# Side-chain replacements in a nanobody against a Rotaria PDZ protein

The starting design is a 115-residue nanobody modelled against a PDZ domain-containing protein from Rotaria. All structures and binding effects described here are computed, not measured.

Target sequence: MCQELPTFDYKDHWQEEEIVLERSSNDNDTSLGFRIAGGNDQPFVENFTSIIVIHITENGLVDRDGRLKLYDIILRVNGVDYSNIKHQTAVRILKMSRNIVQLLIRRLVPQLIEVIELKYSNGN

Starting design: QLQLVESGGGLVQAGGSMRLSCAASRNIELFTVGWHRQAPGKQRELVAKIEFTKTAYADSVKGRFTISRDNTKNTVYLQMNSLKVEDTAVYYCAAYIVVLAIAYWGQGTQVTVSS

The predicted pose of the binder on its target:
Amino acid sequence: MCQELPTFDYKDHWQEEEIVLERSSNDNDTSLGFRIAGGNDQPFVENFTSIIVIHITENGLVDRDGRLKLYDIILRVNGVDYSNIKHQTAVRILKMSRNIVQLLIRRLVPQLIEVIELKYSNGN
Amino acid sequence: QLQLVESGGGLVQAGGSMRLSCAASRNIELFTVGWHRQAPGKQRELVAKIEFTKTAYADSVKGRFTISRDNTKNTVYLQMNSLKVEDTAVYYCAAYIVVLAIAYWGQGTQVTVSS
């Protein structure tokens, strides 16, 4: 039997963090150094439409900053709501961002990650 | 929607070999994939898992079982060698990303090892 995790309520086990990235004037046209998946028109899996980080370029801006992590859920970029956004729009907003990029991200708290790993290690 | 279908189970003599397949309905390269088994009257247990290229195995199967992944076919395999009667169980495939709280399970395939 396949079980999709959106049926579990983990709301008290998510944390949010604001990350403010700054391009130098010499880097204004360079990529931020990460890739995303998701969007309300391109769900990652059925009913999972969040924008998520799926790759961080080694030695890129995001990697050098160090706060953004693989699989972080992006909730907002420079005031724009990412919780219900098309994939292409999400990409375009990130590419058109200027010197200051303010991200609001969401990720699971470390304690729940440990519980979930034990569950799958024990066949739950 | 992600569906997982296990195949390759059946009857095999002790000492024999068998390969299980877990076919996914779409790309699962980003997922950790685990093989679990449940023998009659026992709790389900992890047998092997693969996360990208990293693998891990239960002590009871180390050296006998090998998990591998073919992302071009959206399939994960469990090669089982030197099978023992104790390996008799229903084997389940699971695909998950812990940090996103996402998991999917297959329906299982029966492996029966006769002495």

Numbering runs sequentially along each chain and follows no antibody scheme. The binder's third binding loop, CDR3, spans two target surfaces: a hydrophobic patch around F44, F48, I52 and Y71, and a helical stretch from I113 to Y120. CDR1 joins it near target F44, while framework residues such as H36 and W105 meet target Y120. Each variant is built on the running best, initially this design.

1. The first replacement is Y to K at position 104, where the binder's CDR3 tyrosine rests against target C2 and V45. Engineered into the running best, it is predicted to preserve binding, and it is not kept. The lysine only grazes target E46, while binder W105 gains packing against target C2. An aromatic ring appears dispensable here.

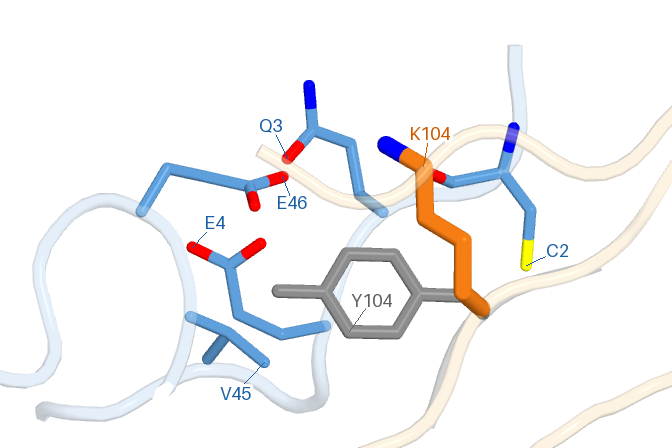
Y to K at position 104, with the old side chain in gray, the new one in orange, and target C2, Q3, E4, V45 and E46 in blue. Each close-up shows one of several predicted models, with close polar atoms joined by dashes; some don't hold up in repeat predictions, and the text doesn't count them.

2. Y to G at position 104 removes that same side chain from target C2 and V45 altogether. This binder is expected to bind less tightly than the running best. It cannot be placed reliably on the target. Since lysine is tolerated, the position may need some side chain, or glycine may make the backbone too flexible.

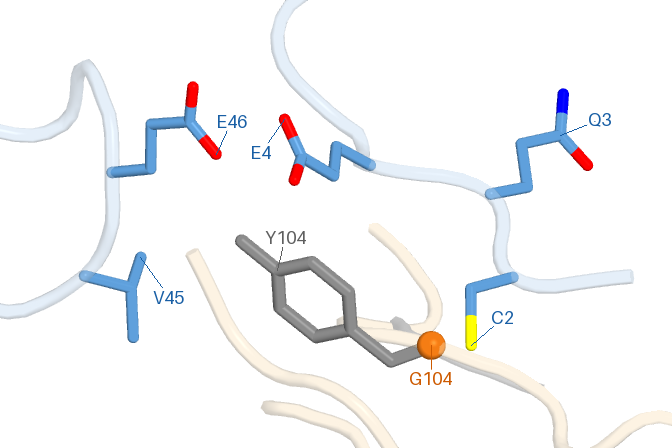
Y to G at position 104, laid onto the earlier design's pose, with target C2, V45 and E46.

3. In CDR1, F to I at position 31 replaces a ring lying against target F44 and V45. The prediction is a loss in affinity. The variant's binding geometry is uncertain, but a smaller, branched side chain plausibly covers this target loop less well than a flat ring.

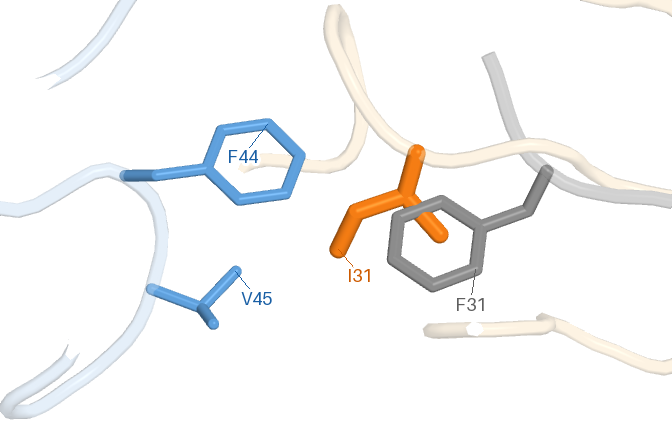
F to I at position 31, beside target F44 and V45.

4. I to L at position 102 reshapes a CDR3 side chain that touches target F44 and F48. Computed affinity turns out about the same, so isoleucine stays. Leucine meets both rings too, suggesting that they accept a hydrophobic partner of this size with either branching pattern.

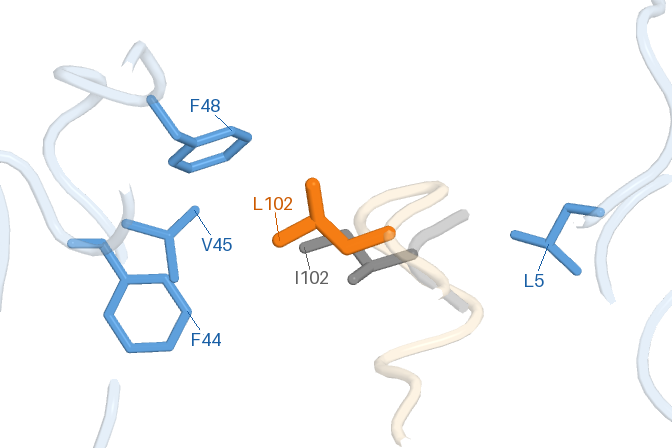
I to L at position 102, among target L5, F44, V45 and F48.

5. L to I at position 100 makes the reverse swap in CDR3, where leucine nestles among target F48, I52, Y71 and I73. The binder is predicted to be looser than the running best. No dependable arrangement of the complex emerges. Branching next to the backbone may fit this hydrophobic cluster poorly, even at the same size.

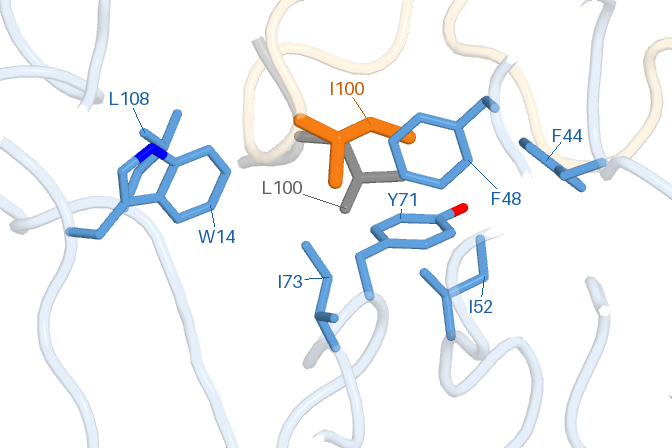
L to I at position 100, with target residues including F48, I52, Y71 and I73.

6. L to V at position 100 shortens the side chain facing target F48, I52, Y71 and I73. Modelled binding weakens relative to the running best. The placement is again unresolved. Valine and isoleucine both branch at the first side-chain carbon, so leucine's shape probably matters as well as its hydrophobicity.

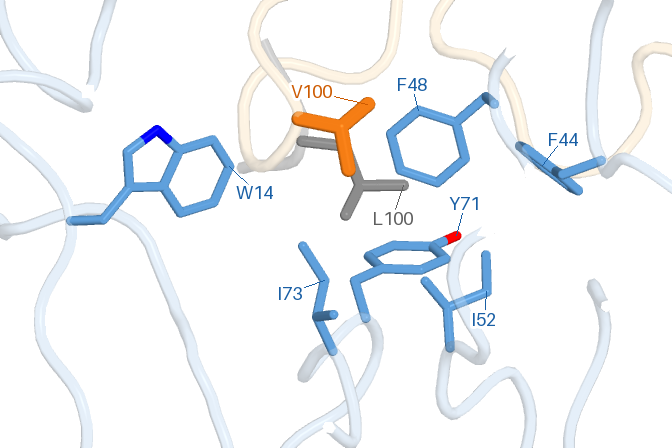
L to V at position 100, laid onto the earlier design's pose, with target F48, I52, Y71 and I73.

7. I to F at position 97 enlarges a CDR3 residue in contact with target F44 and Y71. Built into the running best, it loosens predicted binding. There are no trustworthy new contacts to inspect, but the space beside those two target rings may be too tight for a third.

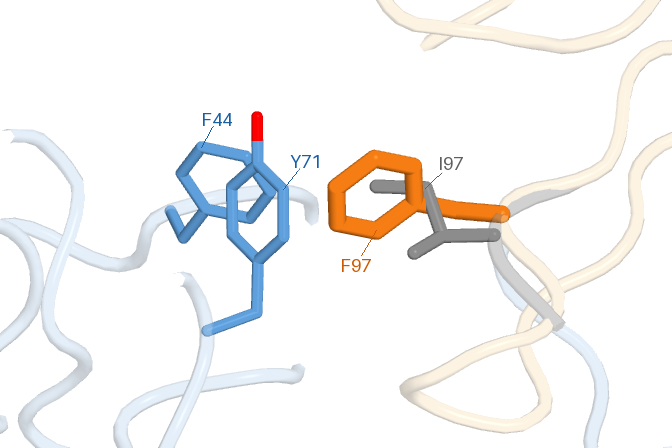
I to F at position 97, beside target F44 and Y71.

8. A to D at position 103 puts a negative charge where a CDR3 alanine touches target L5 and Y120. This binder is expected to bind far more tightly, and it becomes the running best. The aspartate forms a salt bridge with target K119 and both hydrogen-bonds to and leans on target Y120. Binder H36 and V98 also gain packing against that tyrosine. The likely reason for the gain is that a carboxylate gives this helix's polar groups a partner that a methyl group cannot.

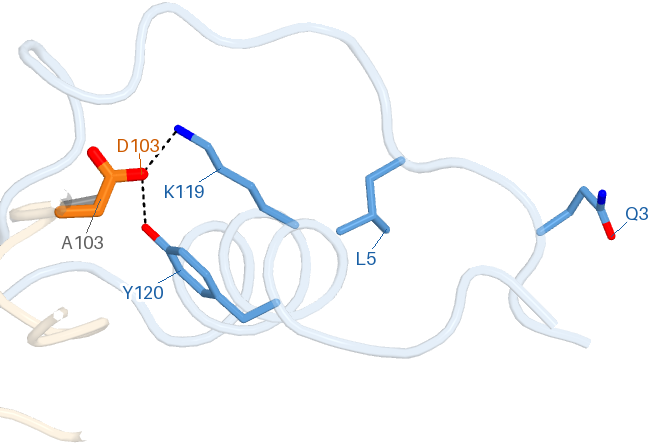
A to D at position 103, with target Q3, L5, K119 and Y120.

9. A to G at position 101 removes a CDR3 methyl group that now only brushes target L108 and I116. The prediction reads as a large loss in affinity. The variant has no well-defined placement, and such light contacts do not explain the drop. Glycine may let the loop stray from its binding shape.

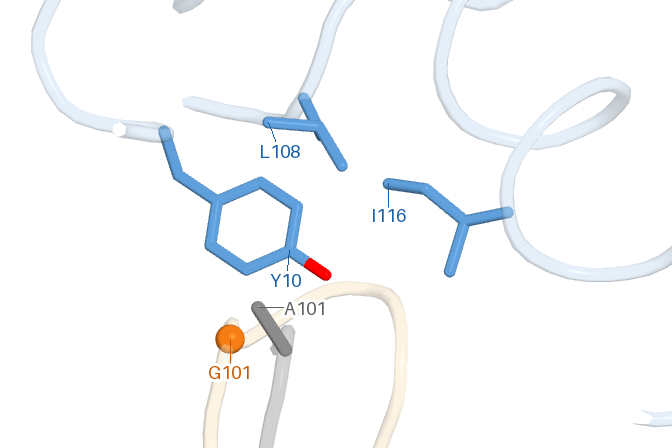
A to G at position 101, with target Y10, L108 and I116.

10. D to E at position 103 lengthens the acid that engages target K119 and Y120. Predicted affinity comes out lower. Glutamate keeps the salt bridge, hydrogen bond and packing, but binder H36 no longer rests against target Y120. The extra carbon may disturb the fit around that ring.

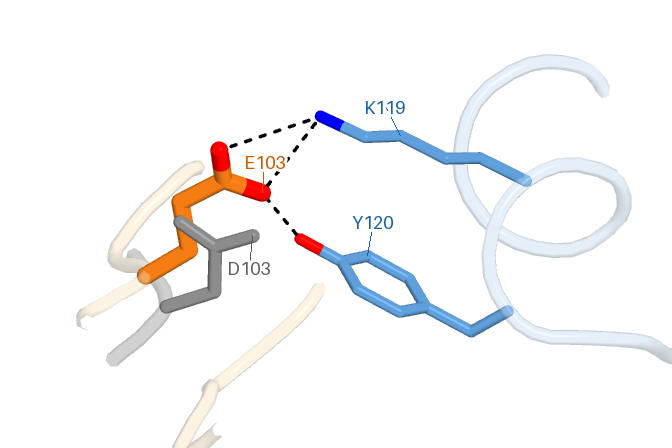
D to E at position 103, facing target K119 and Y120.

11. R to Y at position 26 replaces a CDR1 arginine that, in the running best, hydrogen-bonds to the backbone of target F44. The modelled binder is looser. Tyrosine makes only glancing contact with target E46, so the missing hydrogen bond is a likely cause.

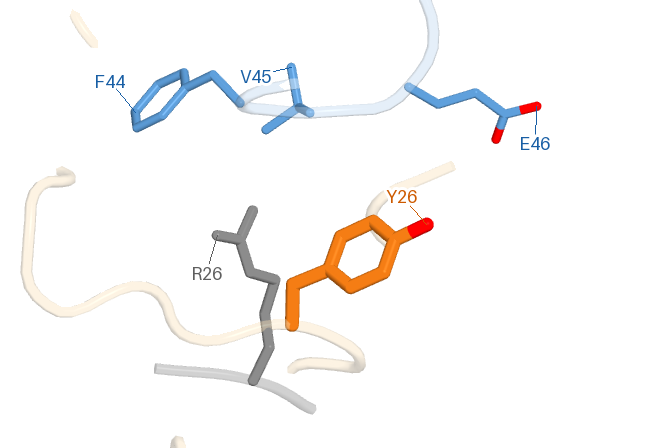
R to Y at position 26, near target F44, V45 and E46.

12. Y to V at position 96 takes away a CDR3 ring that lies against target Y120. Predicted binding is greatly weakened. Where the variant would sit is unclear, but valine is probably too short to replace the contact between the two rings.

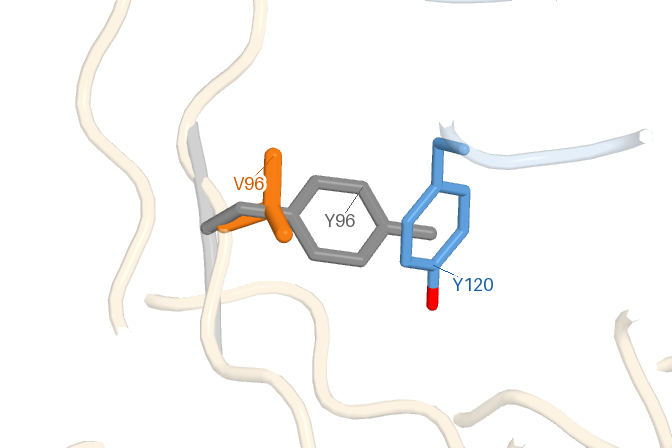
Y to V at position 96, beside target Y120.

13. Y to F at position 104 removes the hydroxyl from a binder tyrosine that now just skims target V45. The replacement tightens predicted binding and joins D103 in the running best. Phenylalanine sits more fully against target V45, perhaps because a ring without a polar tip settles more easily onto that nonpolar side chain.

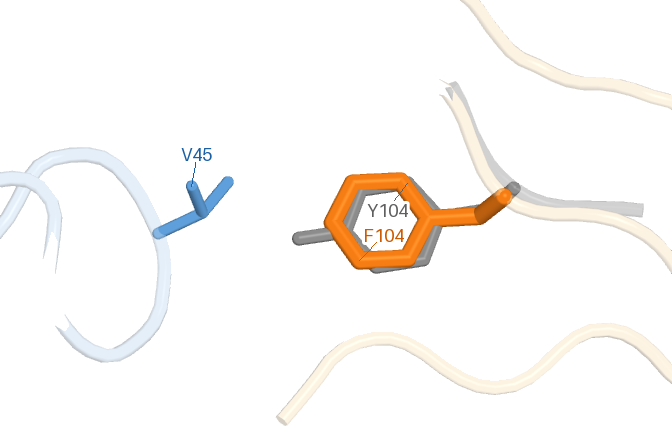
Y to F at position 104, beside target V45.

14. V to I at position 98 adds a carbon where CDR3 meets target I116, E117 and Y120. This binder is expected to hold the target less tightly than the running best. Isoleucine touches the same residues, so the contacts leave the loss unexplained.

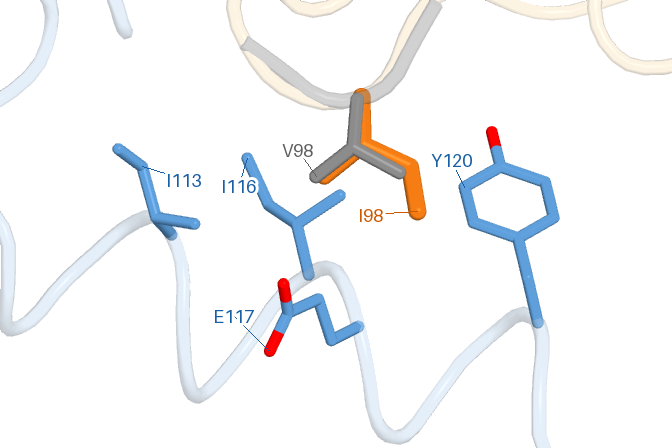
V to I at position 98, with target I113, I116, E117 and Y120.

15. I to E at position 102 introduces a charge where the binder touches target F44 and F48. The computed result is a large drop in affinity. No reliable bound arrangement is found. Given that leucine is tolerated, the likely cost is pulling a carboxylate out of water to face two nonpolar rings.

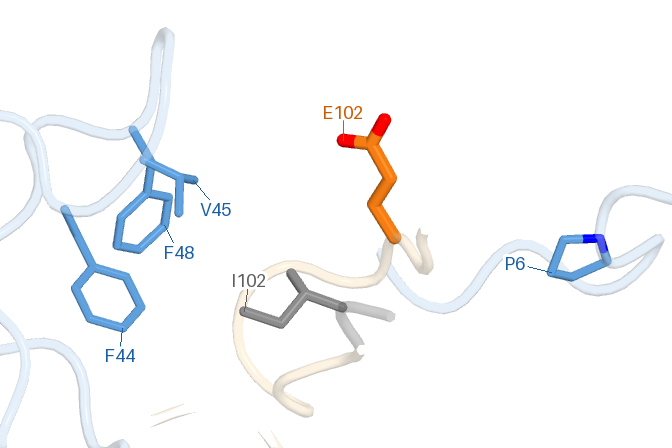
I to E at position 102, among target P6, F44, V45 and F48.

16. V to A at position 99 trims a CDR3 side chain touching target Y71 and I113. Predicted affinity turns out higher, and alanine is carried forward. It keeps only the contact with target Y71, while neighbouring binder L100 trades target I73 for F44. A smaller residue may let the loop settle more comfortably into the hydrophobic patch.

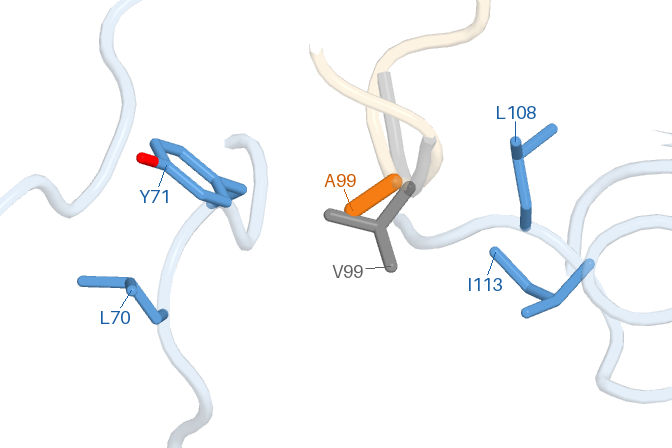
V to A at position 99, with target L70, Y71, L108 and I113.

17. V to I at position 98 returns, now beside binder A99, with the valine touching target I113, I116, E117 and Y120. The variant is predicted to be on par with the running best, and valine stays. Its contacts are unchanged. Isoleucine helps in neither setting, and its cost may depend on the neighbouring residue.

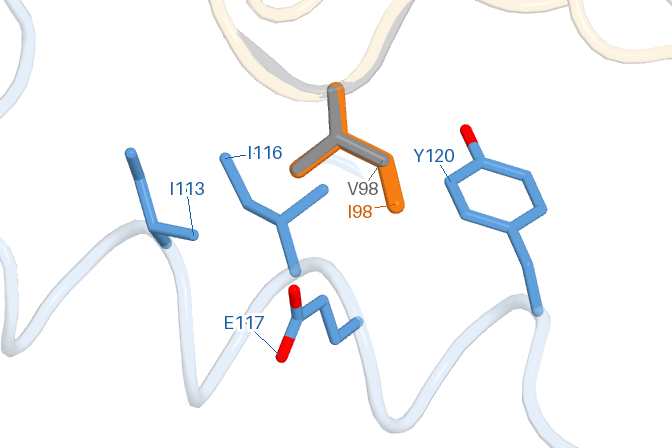
V to I at position 98 in the binder carrying A99, with target I113, I116, E117 and Y120.

The best design overall combines A to D at position 103, Y to F at position 104 and V to A at position 99. It is predicted to bind far better than the starting design, with moderate confidence in the modelled interface.

Final design: QLQLVESGGGLVQAGGSMRLSCAASRNIELFTVGWHRQAPGKQRELVAKIEFTKTAYADSVKGRFTISRDNTKNTVYLQMNSLKVEDTAVYYCAAYIVALAIDFWGQGTQVTVSS

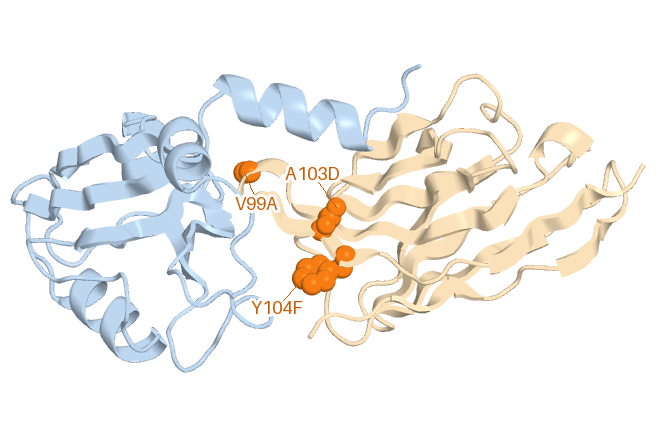
The whole final complex, with the target in pale blue, the binder in pale orange, and the side chains that differ from the start as orange spheres.

Against this target, the predictions favor a mostly hydrophobic CDR3 with one well-placed acid. At the target's helix, that means aspartate in preference to glutamate at binder position 103, paired with target K119 and Y120, along with tyrosine at binder position 96 and valine at 98. Facing the hydrophobic patch, the binder does best with isoleucine at 97, a small alanine at 99, leucine at 100, and isoleucine or leucine at 102. Along the target's F44 and V45 loop, the favored binder residues are R26 for its hydrogen bond and F31 and F104 for their nonpolar rings.

The predictions disfavor glycine at binder positions 101 and 104, an acid at 102, a bulky ring at 97, and side chains that branch next to the backbone at 31, 96 and 100. Hydrophobic residues are not interchangeable on this surface, and each appears to need the size and shape that suit its own site.